Biochemist: The site features a greasy methionine on a helix, with an aspartate on either side. It belongs to the THUMP domain of a probable tRNA sulfurtransferase from Lacticaseibacillus casei.

The target is: DQVMARLSQVFGIQNFSPSIAVEKDMDKVHAVALQLMNETAPKGISYKVNTRRSDHDFALDTNAMNLDLGDYLTDKRPDLVVKMHQPDMILRVEVRREAIYLSTKT

The starting binder, a nanobody, is: ELQLVESGGGLVQAGGSLTVSCAASGFTIDDYYMHWSRQAPGKERELVATILRRGGTYYADTVKGRFTISRDNAKNTLYLQMNSLKPEDTAMYYCARIDTKNPNKYYWGQGTQVTVSG

Folding the sequences together gives this model.
């Protein structure tokens, strides 16, 4: 997981990191999101969180997930700039029944 | 042990305001995602507003701009301020805690009835 995120950063791959499957525990989701952003997001770049949800029984909807992760990342990486239009990076979040999948896109 | 007790419901005229509250015991409310939901007779329960652990808020489109979720961490109490009430806001209002370790599960309160006449 970390190796693929580091390779994406090093080689300047502009599409996607590999997706990381995280169990449905919001503390673990926060930790993996931060680790992924620490390994892939240079200081001071702009980003947004983009959540899709195929598990419709999940208690946080897409907007709540975006806000929750954004608030957490702003606290832990205050250098990052939230930008909804044409950000430098997107943290992609996919909430499925079996897991939450995280990746970055440049 | 773990309890959510809603209060403050009642009868109010359309266009009026009302605040409902939810006293929590057995846990600290700002450690969890908390929300208000509502259920009108014959309808499914629907999300009204969410307050995140760090204080961010999110609202259903049907109440955005009219309702405000807040909390008082010292009193361990969640609030919903409802302004510009409409008859379609009539429902049983429930406070809920979302389980952080299993966010498909909720703990619900007993509810407080809000009835909007006119």
């Amino acid at each position: 997981d970390q190796v693929m995120a580091r390779l994406s950063q090093v080689f300047g791959i502009q599409n996607f990191s590999p997706s990381i499957a995280v169990e449905k525990d919001m503390d673990k989701v926060h930790a993996v999101a931060l680790q992924l952003m620490n390994e892939t997001a240079p200081k001071g770049i702009s980003y947004k969180v983009n959540t899709r949800r195929s598990d419709h029984d999940f208690a946080l909807d897409t907007n709540a997930m975006n806000l929750d992760l954004g608030d957490y990342l702003t606290d832990k990486r205050p250098d990052l700039v939230v930008k909804m239009h044409q950000p430098d990076m997107i943290l992609r979040v996919e909430v499925r029944r079996e897991a939450i999948y995280l990746s970055t896109k440049t | 042990e773990l309890q959510l007790v809603e209060s403050g419901g009642g009868l109010v005229q359309a266009g009026g305001s009302l605040t409902v509250s939810c006293a929590a015991s057995g846990f600290t409310i700002d450690d969890y995602y908390m929300h208000w939901s509502r259920q009108a007779p014959g309808k499914e329960r629907e999300l009204v507003a969410t307050i995140l652990r760090r204080g961010g808020t999110y609202y259903a489109d049907t109440v955005k701009g009219r309702f405000t979720i807040s909390r008082d961490n010292a009193k361990n109490t969640l609030y919903l301020q409802m302004n510009s009430l409409k008859p379609e806001d009539t429902a049983m209002y429930y406070c809920a805690r979302i389980d952080t370790k299993n966010p498909n599960k909720y703990y619900w309160g007993q509810g407080t009835q809000v009835t909007v006449s006119g």

Structural biologist: All structures and binding changes here are computed predictions, not laboratory measurements. Substitutions are always in the binder, and numbering runs sequentially along each chain, following no antibody scheme.

Biochemist: Pro103 in CDR3 rests against the target's Lys24, Met26 and Phe58, with a backbone hydrogen bond to Ala59. Can the proline 103 to glutamine mutant out-bind its parent, the best design so far?

Structural biologist: No, it is predicted to fall short. Glutamine keeps all but the Lys24 contact, but the binder's Thr100 and Lys101 lose bonds to target Met26 and Asp27. Proline's rigidity probably positions those neighbours.

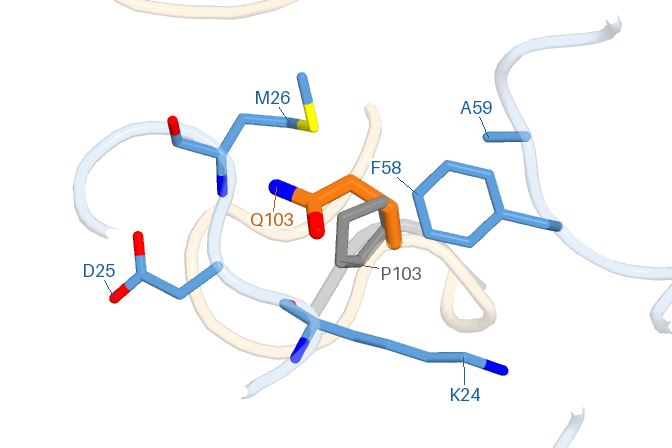
Proline 103 to glutamine, with the old side chain gray, the new one orange, and target residues including Lys24, Met26 and Phe58 blue. Each close-up shows one of several predicted models, with close polar atoms joined by dashes; the description keeps to bonds found in a majority of the models.

Biochemist: Arg54 in CDR2 lies along the target's Asp71, Tyr72 and Asp75, forming a salt bridge with Asp75 but sitting near the like-charged Lys76. Say whether arginine 54 to tyrosine raises binding.

Structural biologist: It doesn't; predicted binding drops sharply, and no reliable binding pose emerges. The salt bridge likely outweighs any repulsion from the lysine.

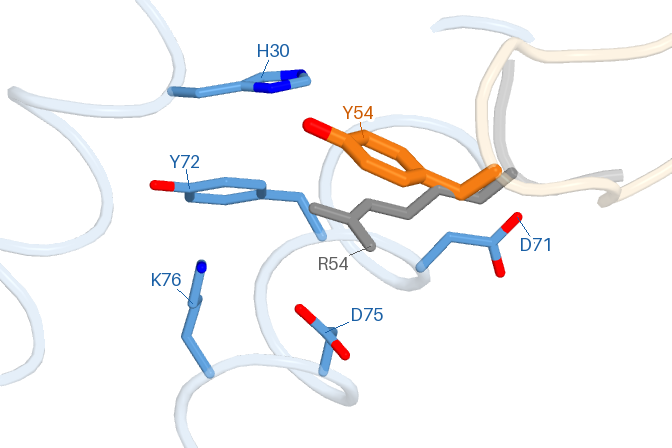
Arginine 54 to tyrosine, beside target Asp71, Tyr72, Asp75 and Lys76.

Biochemist: Tyr33 in CDR1 touches target Met26, Leu60 and Asp68, hydrogen-bonding to the last. Rate tyrosine 33 to phenylalanine: helps, hurts, or neutral?

Structural biologist: It hurts badly in the prediction, leaving the binder's placement uncertain. Only the hydroxyl is removed, so its bond to Asp68 appears crucial.

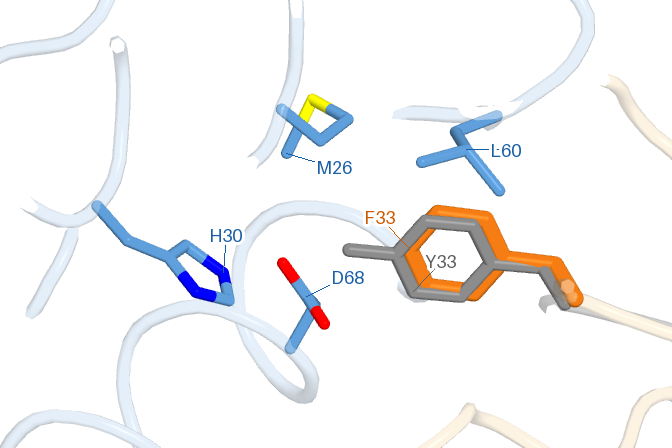
Tyrosine 33 to phenylalanine, near target Met26, Leu60 and Asp68.

Biochemist: Asn104 in CDR3 hydrogen-bonds to the target's Asp55 and Asp57 backbone, and leans on Phe58. Is the binder worse after asparagine 104 to valine?

Structural biologist: Yes, it is predicted to bind far worse, with no dependable pose. Valine's side chain cannot donate a hydrogen bond, which this acidic loop seems to need.

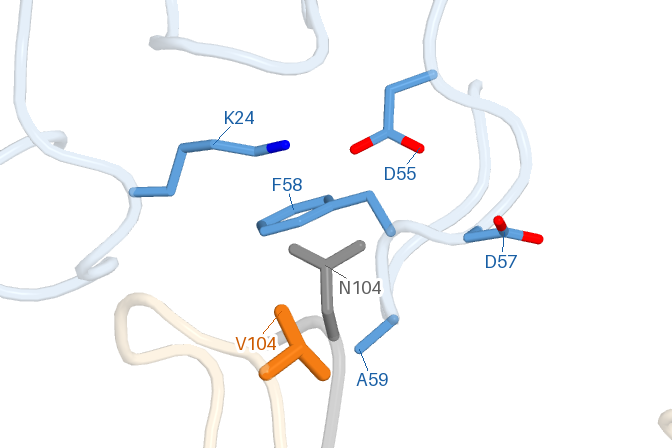
Asparagine 104 to valine, with target Asp55, Asp57 and Phe58.

Biochemist: Gly56 in CDR2 only grazes target Leu67 and Asp71. Can the glycine 56 to arginine mutant out-bind the parent?

Structural biologist: Yes, by prediction it can, and it becomes the parent. Arginine lies against Leu67 and forms a salt bridge with Asp71. Its hydrocarbon stem and charged tip plausibly suit that mixed patch of helix.

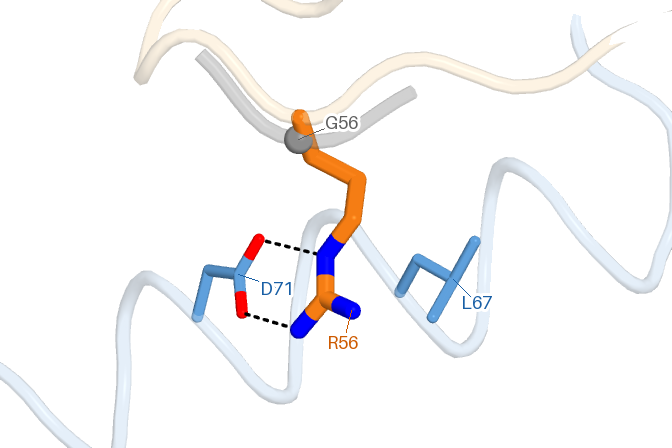
Glycine 56 to arginine, beside target Leu67 and Asp71.

Biochemist: Leu52 in CDR2 nestles against target Leu67 and Asp68. Say whether leucine 52 to glycine raises binding.

Structural biologist: It doesn't; modelled binding falls steeply, and the complex can no longer be placed with confidence. Removing the side chain probably leaves a gap against the helix and may loosen the loop.

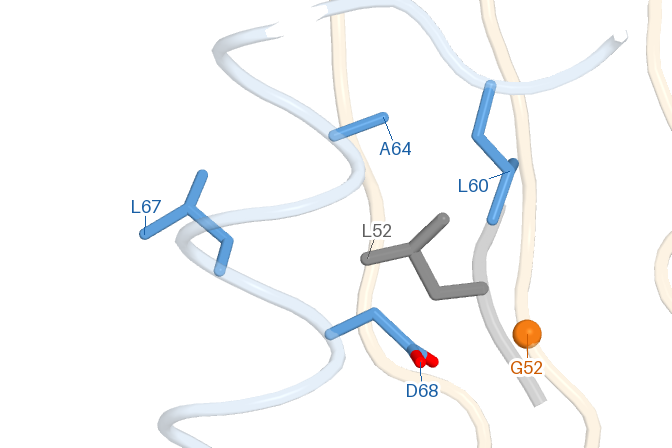
Leucine 52 to glycine, near target Ala64, Leu67 and Asp68.

Biochemist: Thr100 in CDR3 touches target Met26, and their backbones share a hydrogen bond. How would you rate threonine 100 to proline?

Structural biologist: It helps predicted binding greatly and is carried forward. The backbone bond survives, though the packing on Met26 goes. Elsewhere, binder Arg56 and Tyr58 gain packing against target Asp71 and Leu67 respectively, while binder Arg53 loses a hydrogen bond to target His30. Those shifts hardly explain so large a gain; proline may hold the loop in its binding shape.

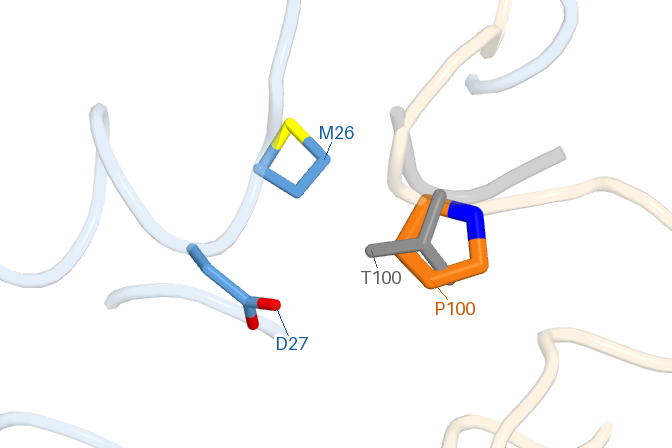
Threonine 100 to proline, with target Met26 and Asp27.

Biochemist: Ile98 in CDR3 sits against target Ala59. Does isoleucine 98 to threonine make a worse binder?

Structural biologist: Yes, it is expected to bind worse. Threonine still reaches Ala59, but binder Tyr33 loses its hold on target Asp68, and binder Leu52 leaves target Leu67. The larger hydrophobic side chain may brace the surrounding interface.

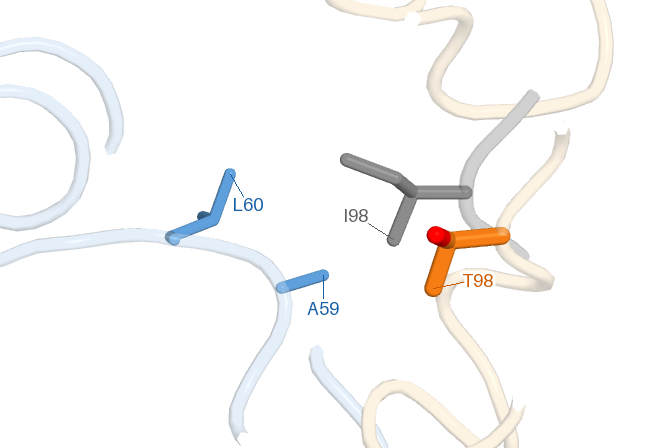
Isoleucine 98 to threonine, near target Ala59 and Leu60.

Biochemist: Back to Asn104, with its bonds to target Asp55 and Asp57 and its contact with Phe58. Can the asparagine 104 to histidine mutant beat the parent?

Structural biologist: No, the prediction is a tie, so asparagine stays. Histidine keeps the Asp55 hydrogen bond and rests on target Lys24, Asp57 and Phe58. Set beside valine, this suggests that the position needs a donor for Asp55.

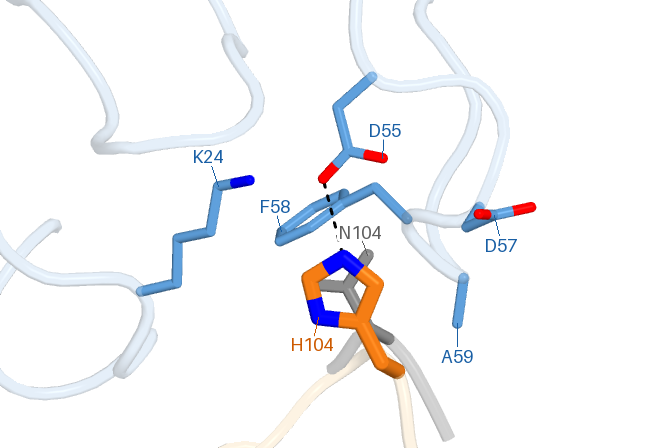
Asparagine 104 to histidine, among target Lys24, Asp55, Asp57 and Phe58.

Biochemist: Arg56 now lies against target Leu67 and Asp71, pairing with the latter's charge. Say whether arginine 56 to tyrosine raises binding.

Structural biologist: It doesn't; computed binding is much lower. Tyrosine keeps only Leu67, while binder Arg54 takes up a salt bridge with Asp71 and leaves target Tyr72. Losing one arginine apparently draws the other out of place.

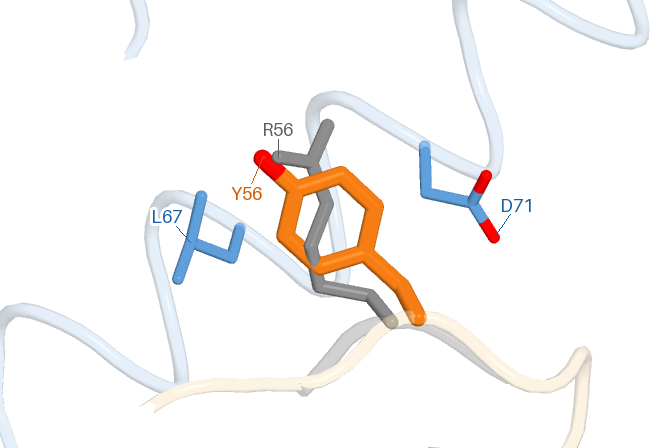
Arginine 56 to tyrosine, beside target Leu67 and Asp71.

Biochemist: Starting from those same arginine contacts, rate arginine 56 to leucine.

Structural biologist: It hurts predicted binding, though less than tyrosine does. Leucine touches only target Asp71, and binder Arg54 changes partners in the same way. Both mutants point to a need for positive charge, with tyrosine's bulk perhaps an added cost.

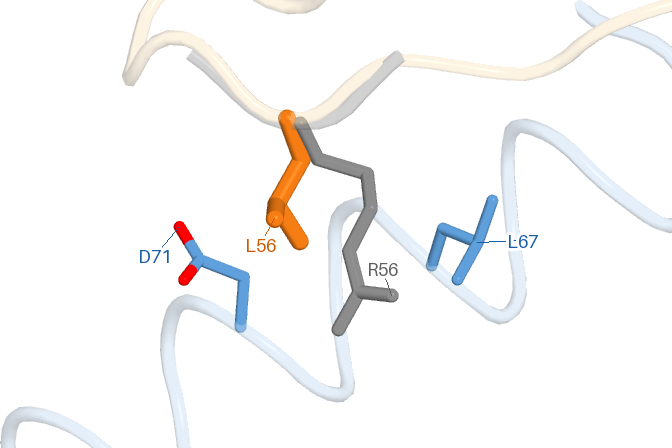
Arginine 56 to leucine, with target Leu67 and Asp71.

Biochemist: Lys101 in CDR3 lies on target Asp25 and forms salt bridges with it and Asp27. Is the binder worse after lysine 101 to serine?

Structural biologist: No, it is predicted to bind about the same, and the parent keeps lysine. Serine merely brushes target Lys24 and Asp25. The bridges seem to add little, perhaps because water competes for those charges.

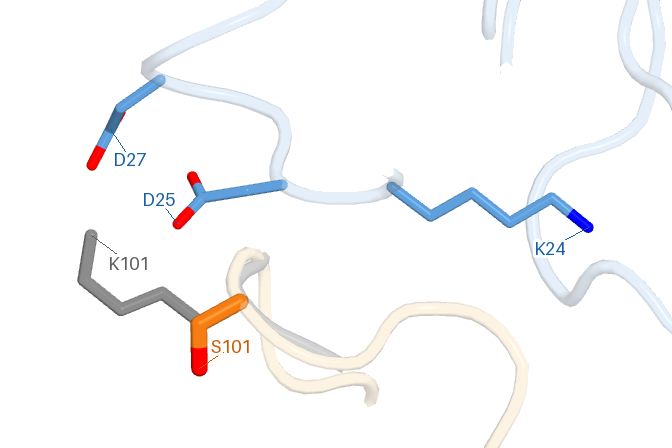
Lysine 101 to serine, near target Lys24, Asp25 and Asp27.

Biochemist: Take that same lysine, paired with both aspartates. Can the lysine 101 to tyrosine mutant out-bind the parent?

Structural biologist: No, it falls far short in the prediction. Tyrosine touches both target aspartates and hydrogen-bonds to Asp27, so the contacts don't explain the drop. Since serine also sheds the charge, the bulky ring is the likelier cause.

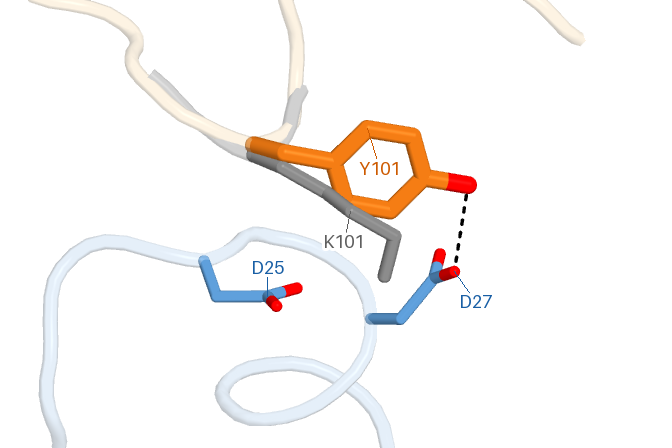
Lysine 101 to tyrosine, beside target Asp25 and Asp27.

Biochemist: In the parent, Tyr58 of CDR2 hydrogen-bonds to target Asp61 and covers Asn63, Ala64 and Leu67. Say whether tyrosine 58 to asparagine raises binding.

Structural biologist: It does, as modelled, and this mutant is the new parent. Asparagine hydrogen-bonds to both Asp61 and Asn63, and binder His35 gains a bond to the backbone of target Ala59. Binder Arg56 loses its packing on target Asp71, and binder Asn104 its bond to target Asp57. A compact polar side chain may fit this polar patch well enough to outweigh those losses.

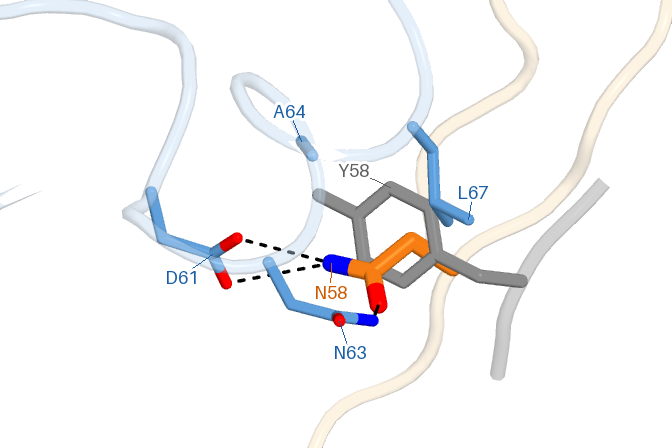
Tyrosine 58 to asparagine, with target Asp61, Asn63, Ala64 and Leu67.

Biochemist: Leu52 still sits against target Leu67 and Asp68. Is leucine 52 to tyrosine helpful, harmful or neutral?

Structural biologist: It is predicted to be very harmful. Tyrosine touches target Ala64 and Asp68 but not Leu67. Among other rearrangements, binder His35 loses its new bond and binder Arg54 leaves target Tyr72. Together with glycine, this suggests a space sized for leucine.

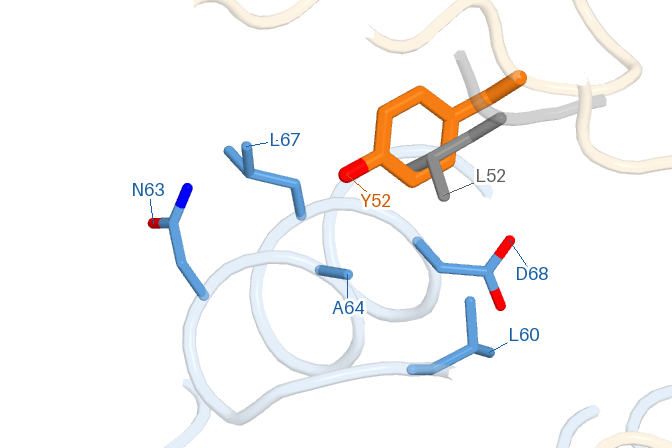
Leucine 52 to tyrosine, near target Ala64, Leu67 and Asp68.

Biochemist: Asp30 in CDR1 makes no lasting contact with the target. Is the binder worse after aspartate 30 to serine?

Structural biologist: No, expected binding is about the same, so aspartate stays. Serine finds no steady partner either, presumably because the position lies outside the interface.

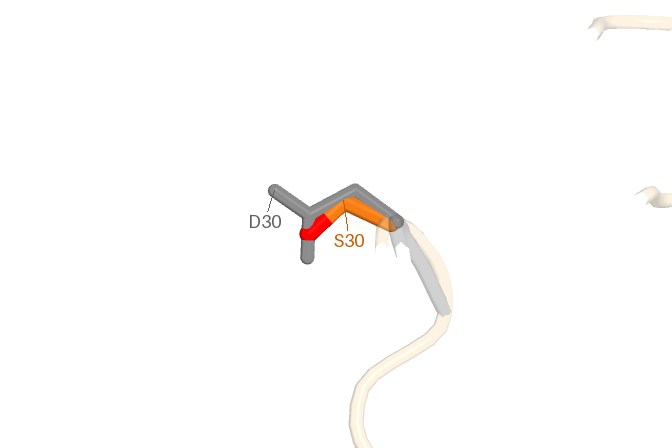
Aspartate 30 to serine, with no target residue near enough to draw.

Biochemist: Which design ranks highest overall?

Structural biologist: The one combining glycine 56 to arginine, threonine 100 to proline and tyrosine 58 to asparagine. It is predicted to bind far better than the start, with a confidently modelled interface.

Its sequence is: ELQLVESGGGLVQAGGSLTVSCAASGFTIDDYYMHWSRQAPGKERELVATILRRGRTNYADTVKGRFTISRDNAKNTLYLQMNSLKPEDTAMYYCARIDPKNPNKYYWGQGTQVTVSG

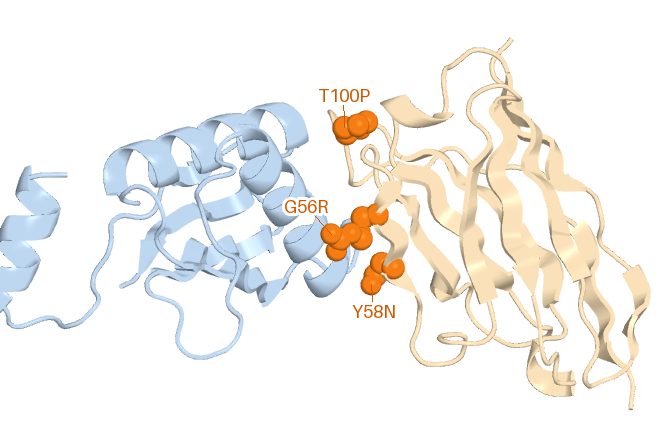
The final complex, with the target pale blue, the binder pale orange, and binder Arg56, Asn58 and Pro100 as orange spheres.

Biochemist: So what does this target want from a binder?

Structural biologist: The predictions favor arginines at binder positions 54 and 56, facing Asp75 and Asp71 on the target's helix. They also favor well-placed hydrogen bonds: the Tyr33 hydroxyl for target Asp68, asparagine at 58 for target Asp61 and Asn63, and asparagine or histidine at 104 for target Asp55. The binder's Leu52 and Ile98 supply hydrophobic packing, and prolines at 100 and 103 probably steady CDR3 for its backbone bonds to target Met26 and Ala59.

Not every salt bridge counts, since serine does about as well as lysine at binder position 101. The predictions argue against tyrosine at 52, 54, 56 or 101, against smaller side chains at 52 or 98, and against stripping the hydrogen-bond donors from 33 or 104.